Mutations in a minibinder against a DUF3291 domain-containing protein

The target was a DUF3291 domain-containing protein from the Terrabacteria group.

Target sequence: MAAEPSDGVSAQQERREAGATVVATRLQLRGWRKLRRFFQVNRAVERQLRADPRLVSYRLRADFIRLQFSTMLIWTADAPIDGFVWTGNHLGAVNAFDEIAVRERSAFVRWQTANPDDVTWSECRDRLAVKEQSS

Starting binder: MEELKEELGELFEKIFGKPPILEKDSPAYKETMKISFEILDLLEENGIEDIDEEVNFVMSKVGEEFKEKYKKALEQ

Folding the sequences together gives this model.
């Protein structure tokens, strides 16, 4: 029997008790004229992110032709993500959402993983697509 | 309309053989962001506010120069 090793959970073991929480987003801007406001808001959110010790990683990629912005956040499993979302600079981003973005072409998903190092942009895209269709 | 932006993205994908999706802070991201803000400045200078007009304005007024700038940036 080869199941004795805890081979797939080293990152979870390092953080004690828990895997990680992944938050993926896709934001569709209303137009090119929203770029300045978006980056002002995003820069402020990034400052809040950098100050949070429970954030494991943050990645952003952009399609500047389609005006689509995607994020992948990996948090410790114990991170109080709702507290982060509803405070500080991120609350400012929440309040600006309808000004900047097209709601029906934007989405976010949240899930748990035992293996945060295995999370890919392809997985984020697929999960966001499922969420968008269920809206 | 959003379909127009998507069609432009697909055209760029076909021309360059890869999606125009760039990781933050990569050289291509930085240059493409700069080009995108140049376009924003032109739109503001010309009073263009509608998204369909934005795309049409860029394609009609800056034409091959804009496409060439993006091509160079995406090739990084």

All structures and binding outcomes here were computed, and no affinity was measured.

1. The L43D mutant's predicted affinity sank below that of the starting design, which was retained. In the binder's second helix, leucine had packed against target W32, whereas aspartate only grazed target R33. A short, charged side chain was probably a poor partner for the indole ring.

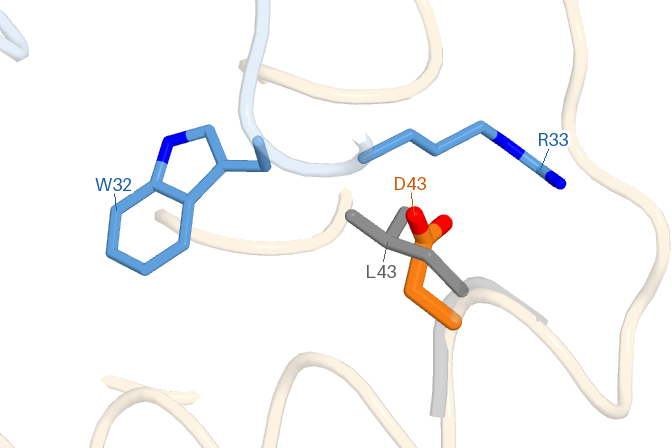
L43D beside target W32 and R33, with the old side chain gray, the new one orange and target residues blue. Dashes in these pictures mark polar contacts in a single prediction; a bond that most other predictions lack is treated as absent in the text.

2. M33V, also in the second helix, appeared detrimental to predicted binding and was dropped. Valine touched target F39 and F64, just as methionine had. Binder F37 lost target L35, but other contacts formed, leaving no clear explanation.

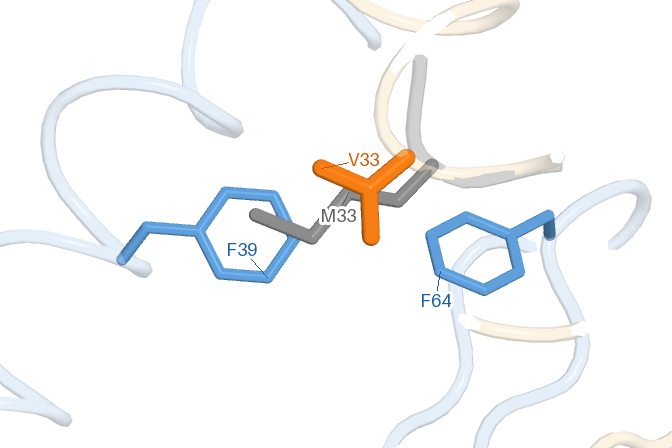
M33V with target F39 and F64.

3. With E10Y and I21W, the modelled association seemed to hold, and neither was adopted. Position 10, in the first helix, only brushed target R66 with either residue. In the following loop, tryptophan extended isoleucine's contact with target R61 to A62, D63, Q68, F69 and S70. Broader coverage brought the pair no evident advantage.

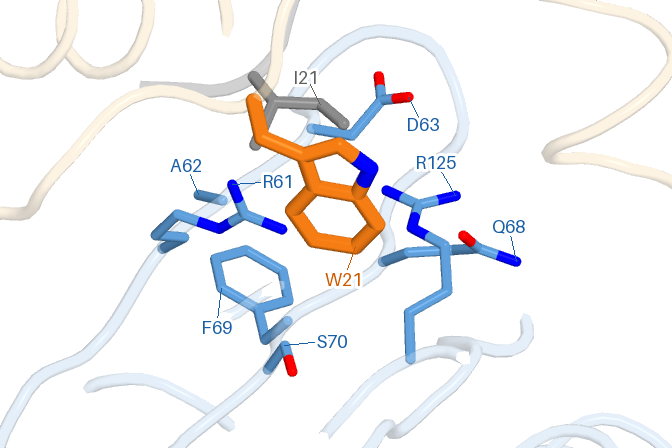
I21W with target R61, A62, D63, Q68, F69 and S70.

4. The predicted outcome of F16W and K24S was a gain in binding, making this the best design so far. In the first helix, tryptophan reached target I65, where phenylalanine had lacked a steady contact. In the loop, serine gave up lysine's salt bridge to target E46, kept the backbone pairing with target L60 and added a hydrogen bond to that residue's backbone. The pose shifted, bringing binder F12 onto target W32 while binder E2, K5 and E6 lost contacts. Either mutation, or both, could have been responsible.

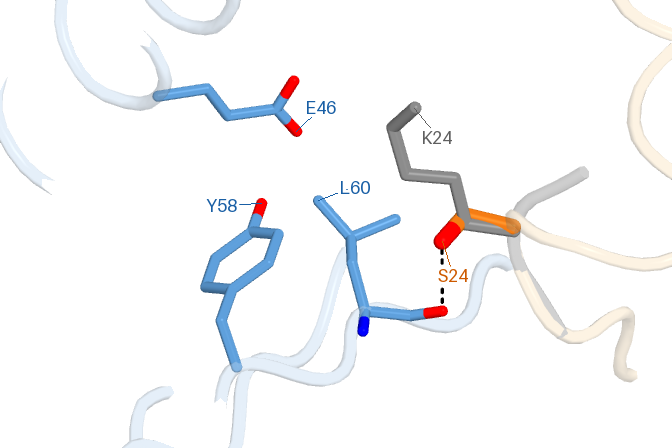
K24S with target E46, Y58 and L60.

5. The D52W mutant's computed affinity fell below that of the best design so far, and it was discarded. This third-helix aspartate had packed on target G31 and R33, hydrogen-bonded to the backbone of target W32 and R33, and formed a salt bridge with R33. Tryptophan barely reached W32, suggesting that bulk could not replace a well-placed carboxylate.

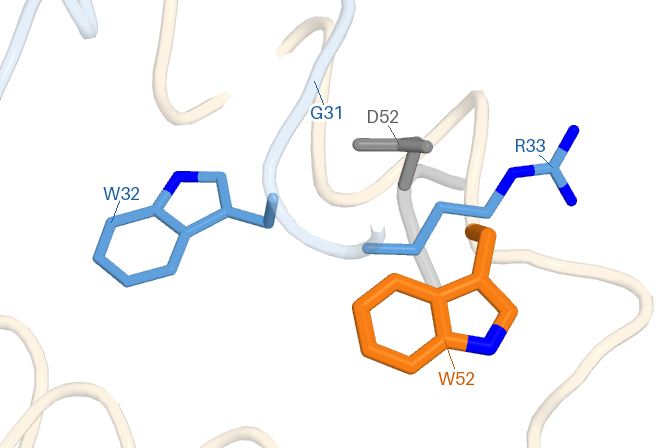
D52W with target G31, W32 and R33.

6. M59V was predicted to harm binding and was set aside. Methionine had reached from the third helix to target I65, but the shorter valine found no steady partner. The pose shifted, separating binder F12 from target W32 and binder W16 from I65. Methionine's length may have helped seat these neighboring hydrophobic groups.

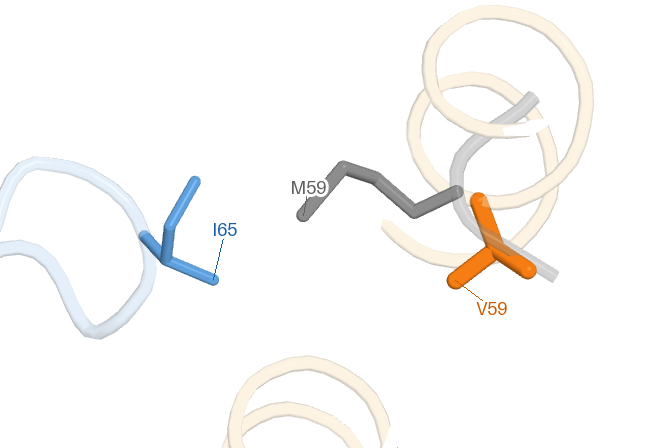
M59V with target I65.

7. With I21V and S24T, the modelled association deteriorated sharply, and neither loop mutation was kept. Valine retained target R61 but lost D63. Threonine preserved the backbone pairing and packing with target L60 but lacked serine's extra hydrogen bond. These small changes suggested a closely fitted loop, although their separate costs were unknown.

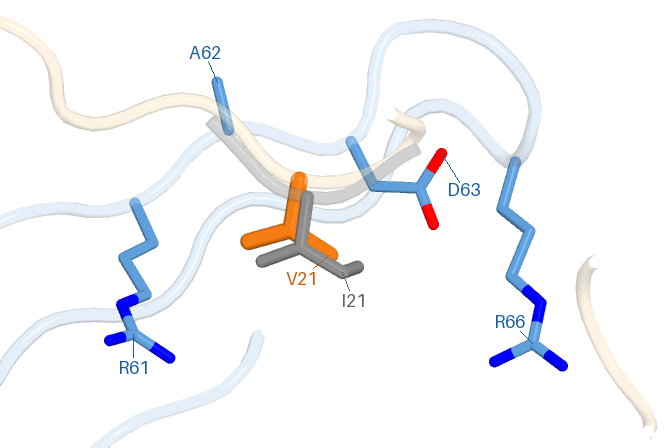
I21V with target R61, A62, D63 and R66.

8. The computed outcome of L22V and F37L was a loss of binding, so both were dropped. In the loop, valine kept leucine's backbone hydrogen bond to target A62 and its packing on target F64. In the second helix, leucine retained phenylalanine's contact with target F39 but not R36. The pose also moved, taking binder F12 and L40 off target W32. Reduced hydrophobic bulk at either position could have been the cause.

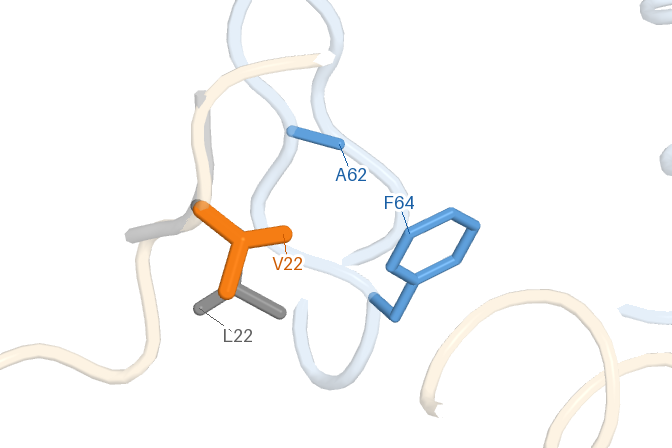
L22V with target A62 and F64.

9. The L40M mutant's expected affinity was below that of the best design so far, and leucine stayed. Both side chains reached target L35 and R36 from the second helix, but methionine missed target W32. Binder E44 also lost its salt bridge to R36, although binder I15 gained W32. Branched leucine probably fitted this site better than a flexible, linear chain.

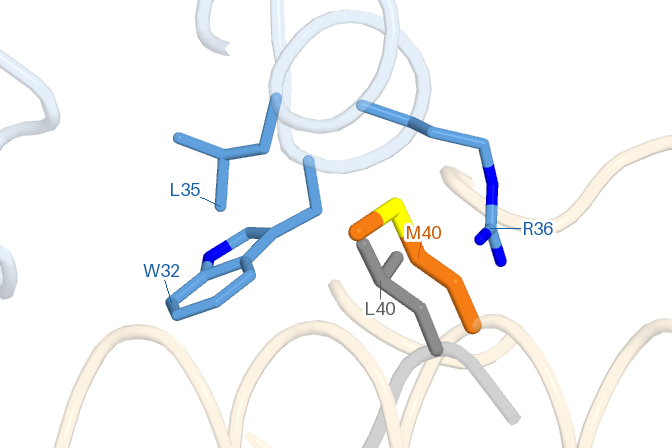
L40M with target W32, L35 and R36.

10. P20I appeared unfavorable for predicted binding and was not retained. The loop proline had only skimmed target A62, D63 and F64, whereas isoleucine packed on D63 and I65. However, the pose shifted, and binder F12, W16 and I21 lost their respective contacts with target W32, I65 and D63. Proline may have served mainly to restrain the loop.

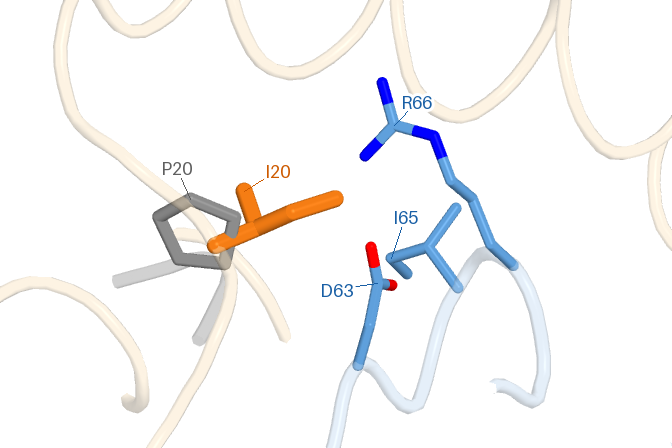
P20I with target D63, I65 and R66.

11. With F37Y and E44M, both in the second helix, the computed association weakened, and the pair was dropped. Tyrosine kept target R36 but lost F39. Methionine exchanged glutamate's salt bridge to R36 for packing on target R33. Losing the aromatic contact, the charge pair or both plausibly outweighed the new packing.

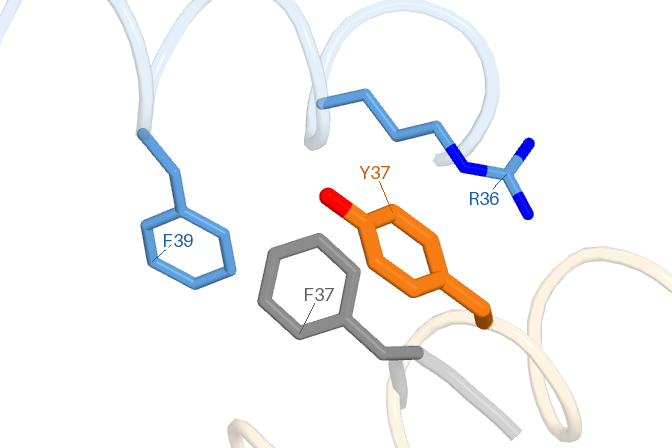
F37Y with target R36 and F39.

12. The predicted outcome of M33V, now alongside F16W and K24S, was a gain in binding, and this became the best design so far. Valine packed on target F39, as methionine had, and binder I15 gained target W32. That contact had also appeared with D52W and L40M, so it offered little explanation. Since M33V had been unfavorable in the starting design, its effect evidently depended on the surrounding sequence or pose.

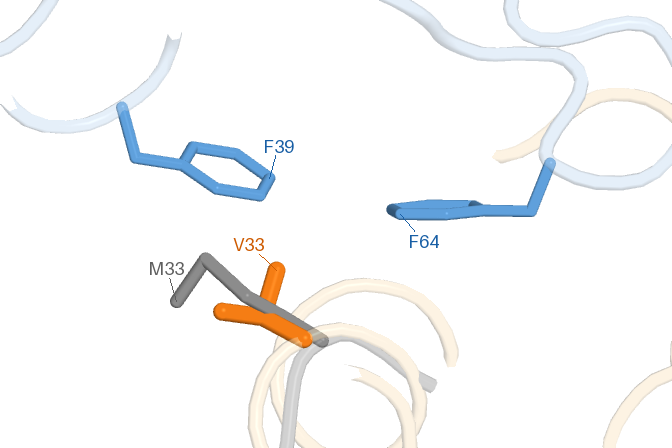
M33V with target F39 and F64.

13. With Y29E and F37Y, predicted affinity sank far below that of the best design so far, and both were discarded. In the second helix, Y29 had covered target L60, A62 and F64, while F37 had rested on target R36 and F39. The mutant could not be placed reliably on the target. A charge facing a nonpolar patch was a plausible cause, but F37Y might also have contributed.

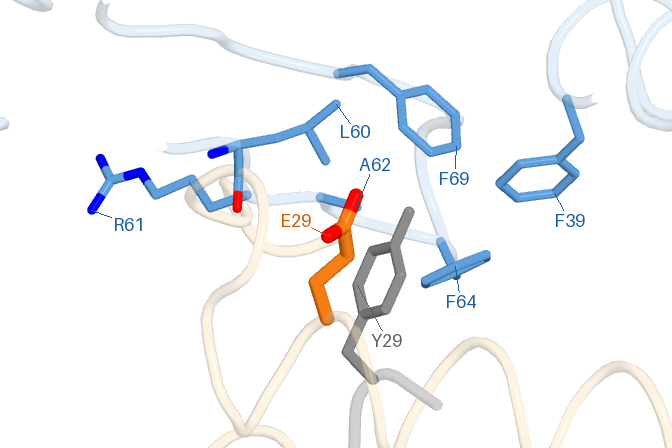
Y29E, laid onto the earlier design's pose, with target F39, L60, R61, A62, F64 and F69.

14. T32A was computed to be detrimental to binding, and threonine stayed. Alanine still touched target F64 from the second helix, while binder I15 lost target W32 and binder E23 gained a salt bridge to target R61. The smaller side chain may have packed less fully, though the contacts did not settle this.

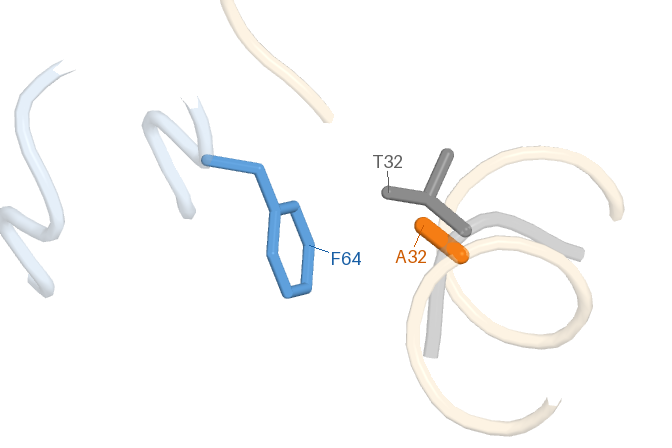
T32A with target F64.

15. With W16Y and V55A, the modelled association deteriorated greatly, and neither was kept. Tyrosine in the first helix lost tryptophan's contact with target I65, and alanine in the third lost valine's contact with target W32. In the shifted pose, binder F12, I15 and I51 also left W32. Shrinking both side chains probably undermined the hydrophobic cluster, in unknown shares.

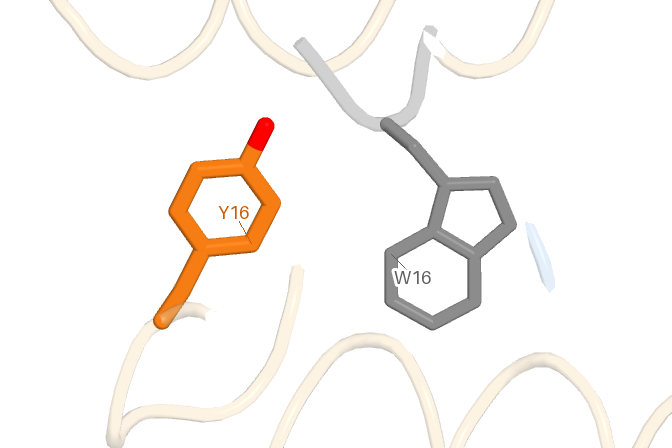
W16Y, with the old binder laid onto the new pose and no target residue close enough to be drawn.

16. The predicted outcome of D52Q was a large loss of binding, and aspartate was retained. Glutamine made no steady contact, abandoning the bonds to target W32 and R33, and binder S36, L40 and V55 also lost W32. Together with D52W, this suggested that the site needed aspartate's charge and short reach, with polarity alone insufficient.

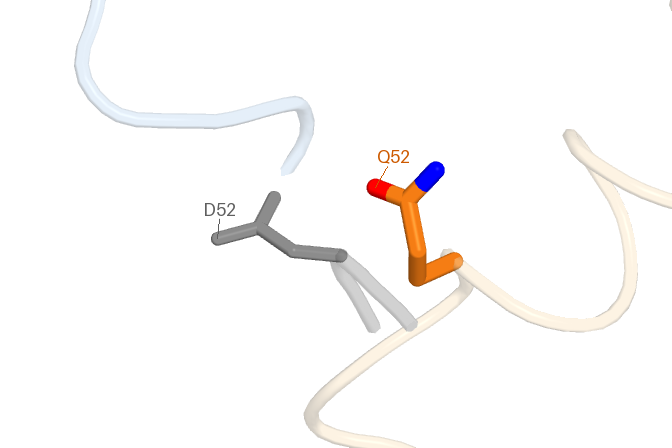
D52Q, with the old binder laid onto the new pose and no target residue close enough to be drawn.

17. The I39P mutant's computed affinity fell far below that of the best design so far, and it was discarded. Isoleucine had packed on target W32; proline did not, and binder I15, S36 and I51 lost that contact too. Lacking a backbone amide hydrogen, proline may also have distorted the second helix.

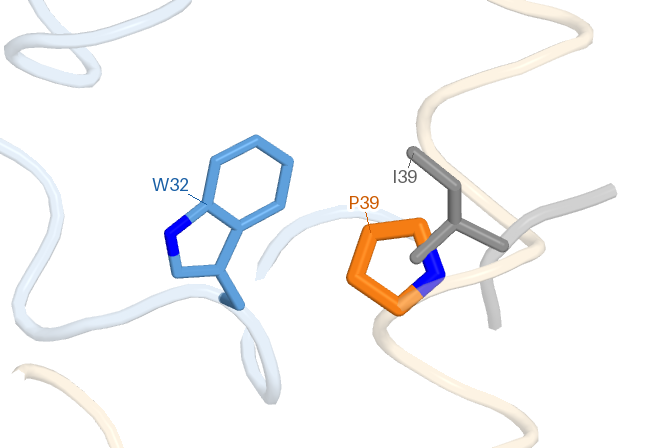
I39P with target W32.

The best design overall was mutant 12, carrying F16W, K24S and M33V, with predicted binding far better than at the start.

Final binder: MEELKEELGELFEKIWGKPPILESDSPAYKETVKISFEILDLLEENGIEDIDEEVNFVMSKVGEEFKEKYKKALEQ

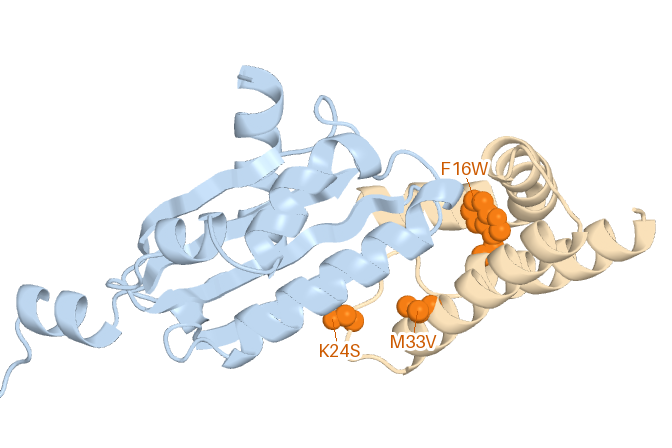
The final complex, with the target pale blue, the binder pale orange and side chains differing from the start as orange spheres.

The predictions favored a hydrophobic enclosure for target W32, supplied by binder F12, I15, I39, L40, I51, V55 and M59, with W16 and M59 reaching target I65. Beside it, they favored a short carboxylate at binder position 52, engaging target R33 and the adjacent backbone. Binder D41 and E44 paired with target R36, although neither was tested alone.

Along the target strand, the favored loop retained P20, packed I21 against target R61 and D63, and made backbone hydrogen bonds from L22 and S24 to target A62 and L60. Aromatic binder residues covered the nearby nonpolar surface, Y29 on target L60, A62 and F64, and F37 on target F39. Valine at binder position 33 was preferred only after F16W and K24S.

The predictions argued against shortening the side chains around target W32 and I65, placing an acid at binder position 43, replacing D52, or putting proline in the second helix. Added contacts alone were an unreliable guide, especially when they came at the expense of the packing around target W32.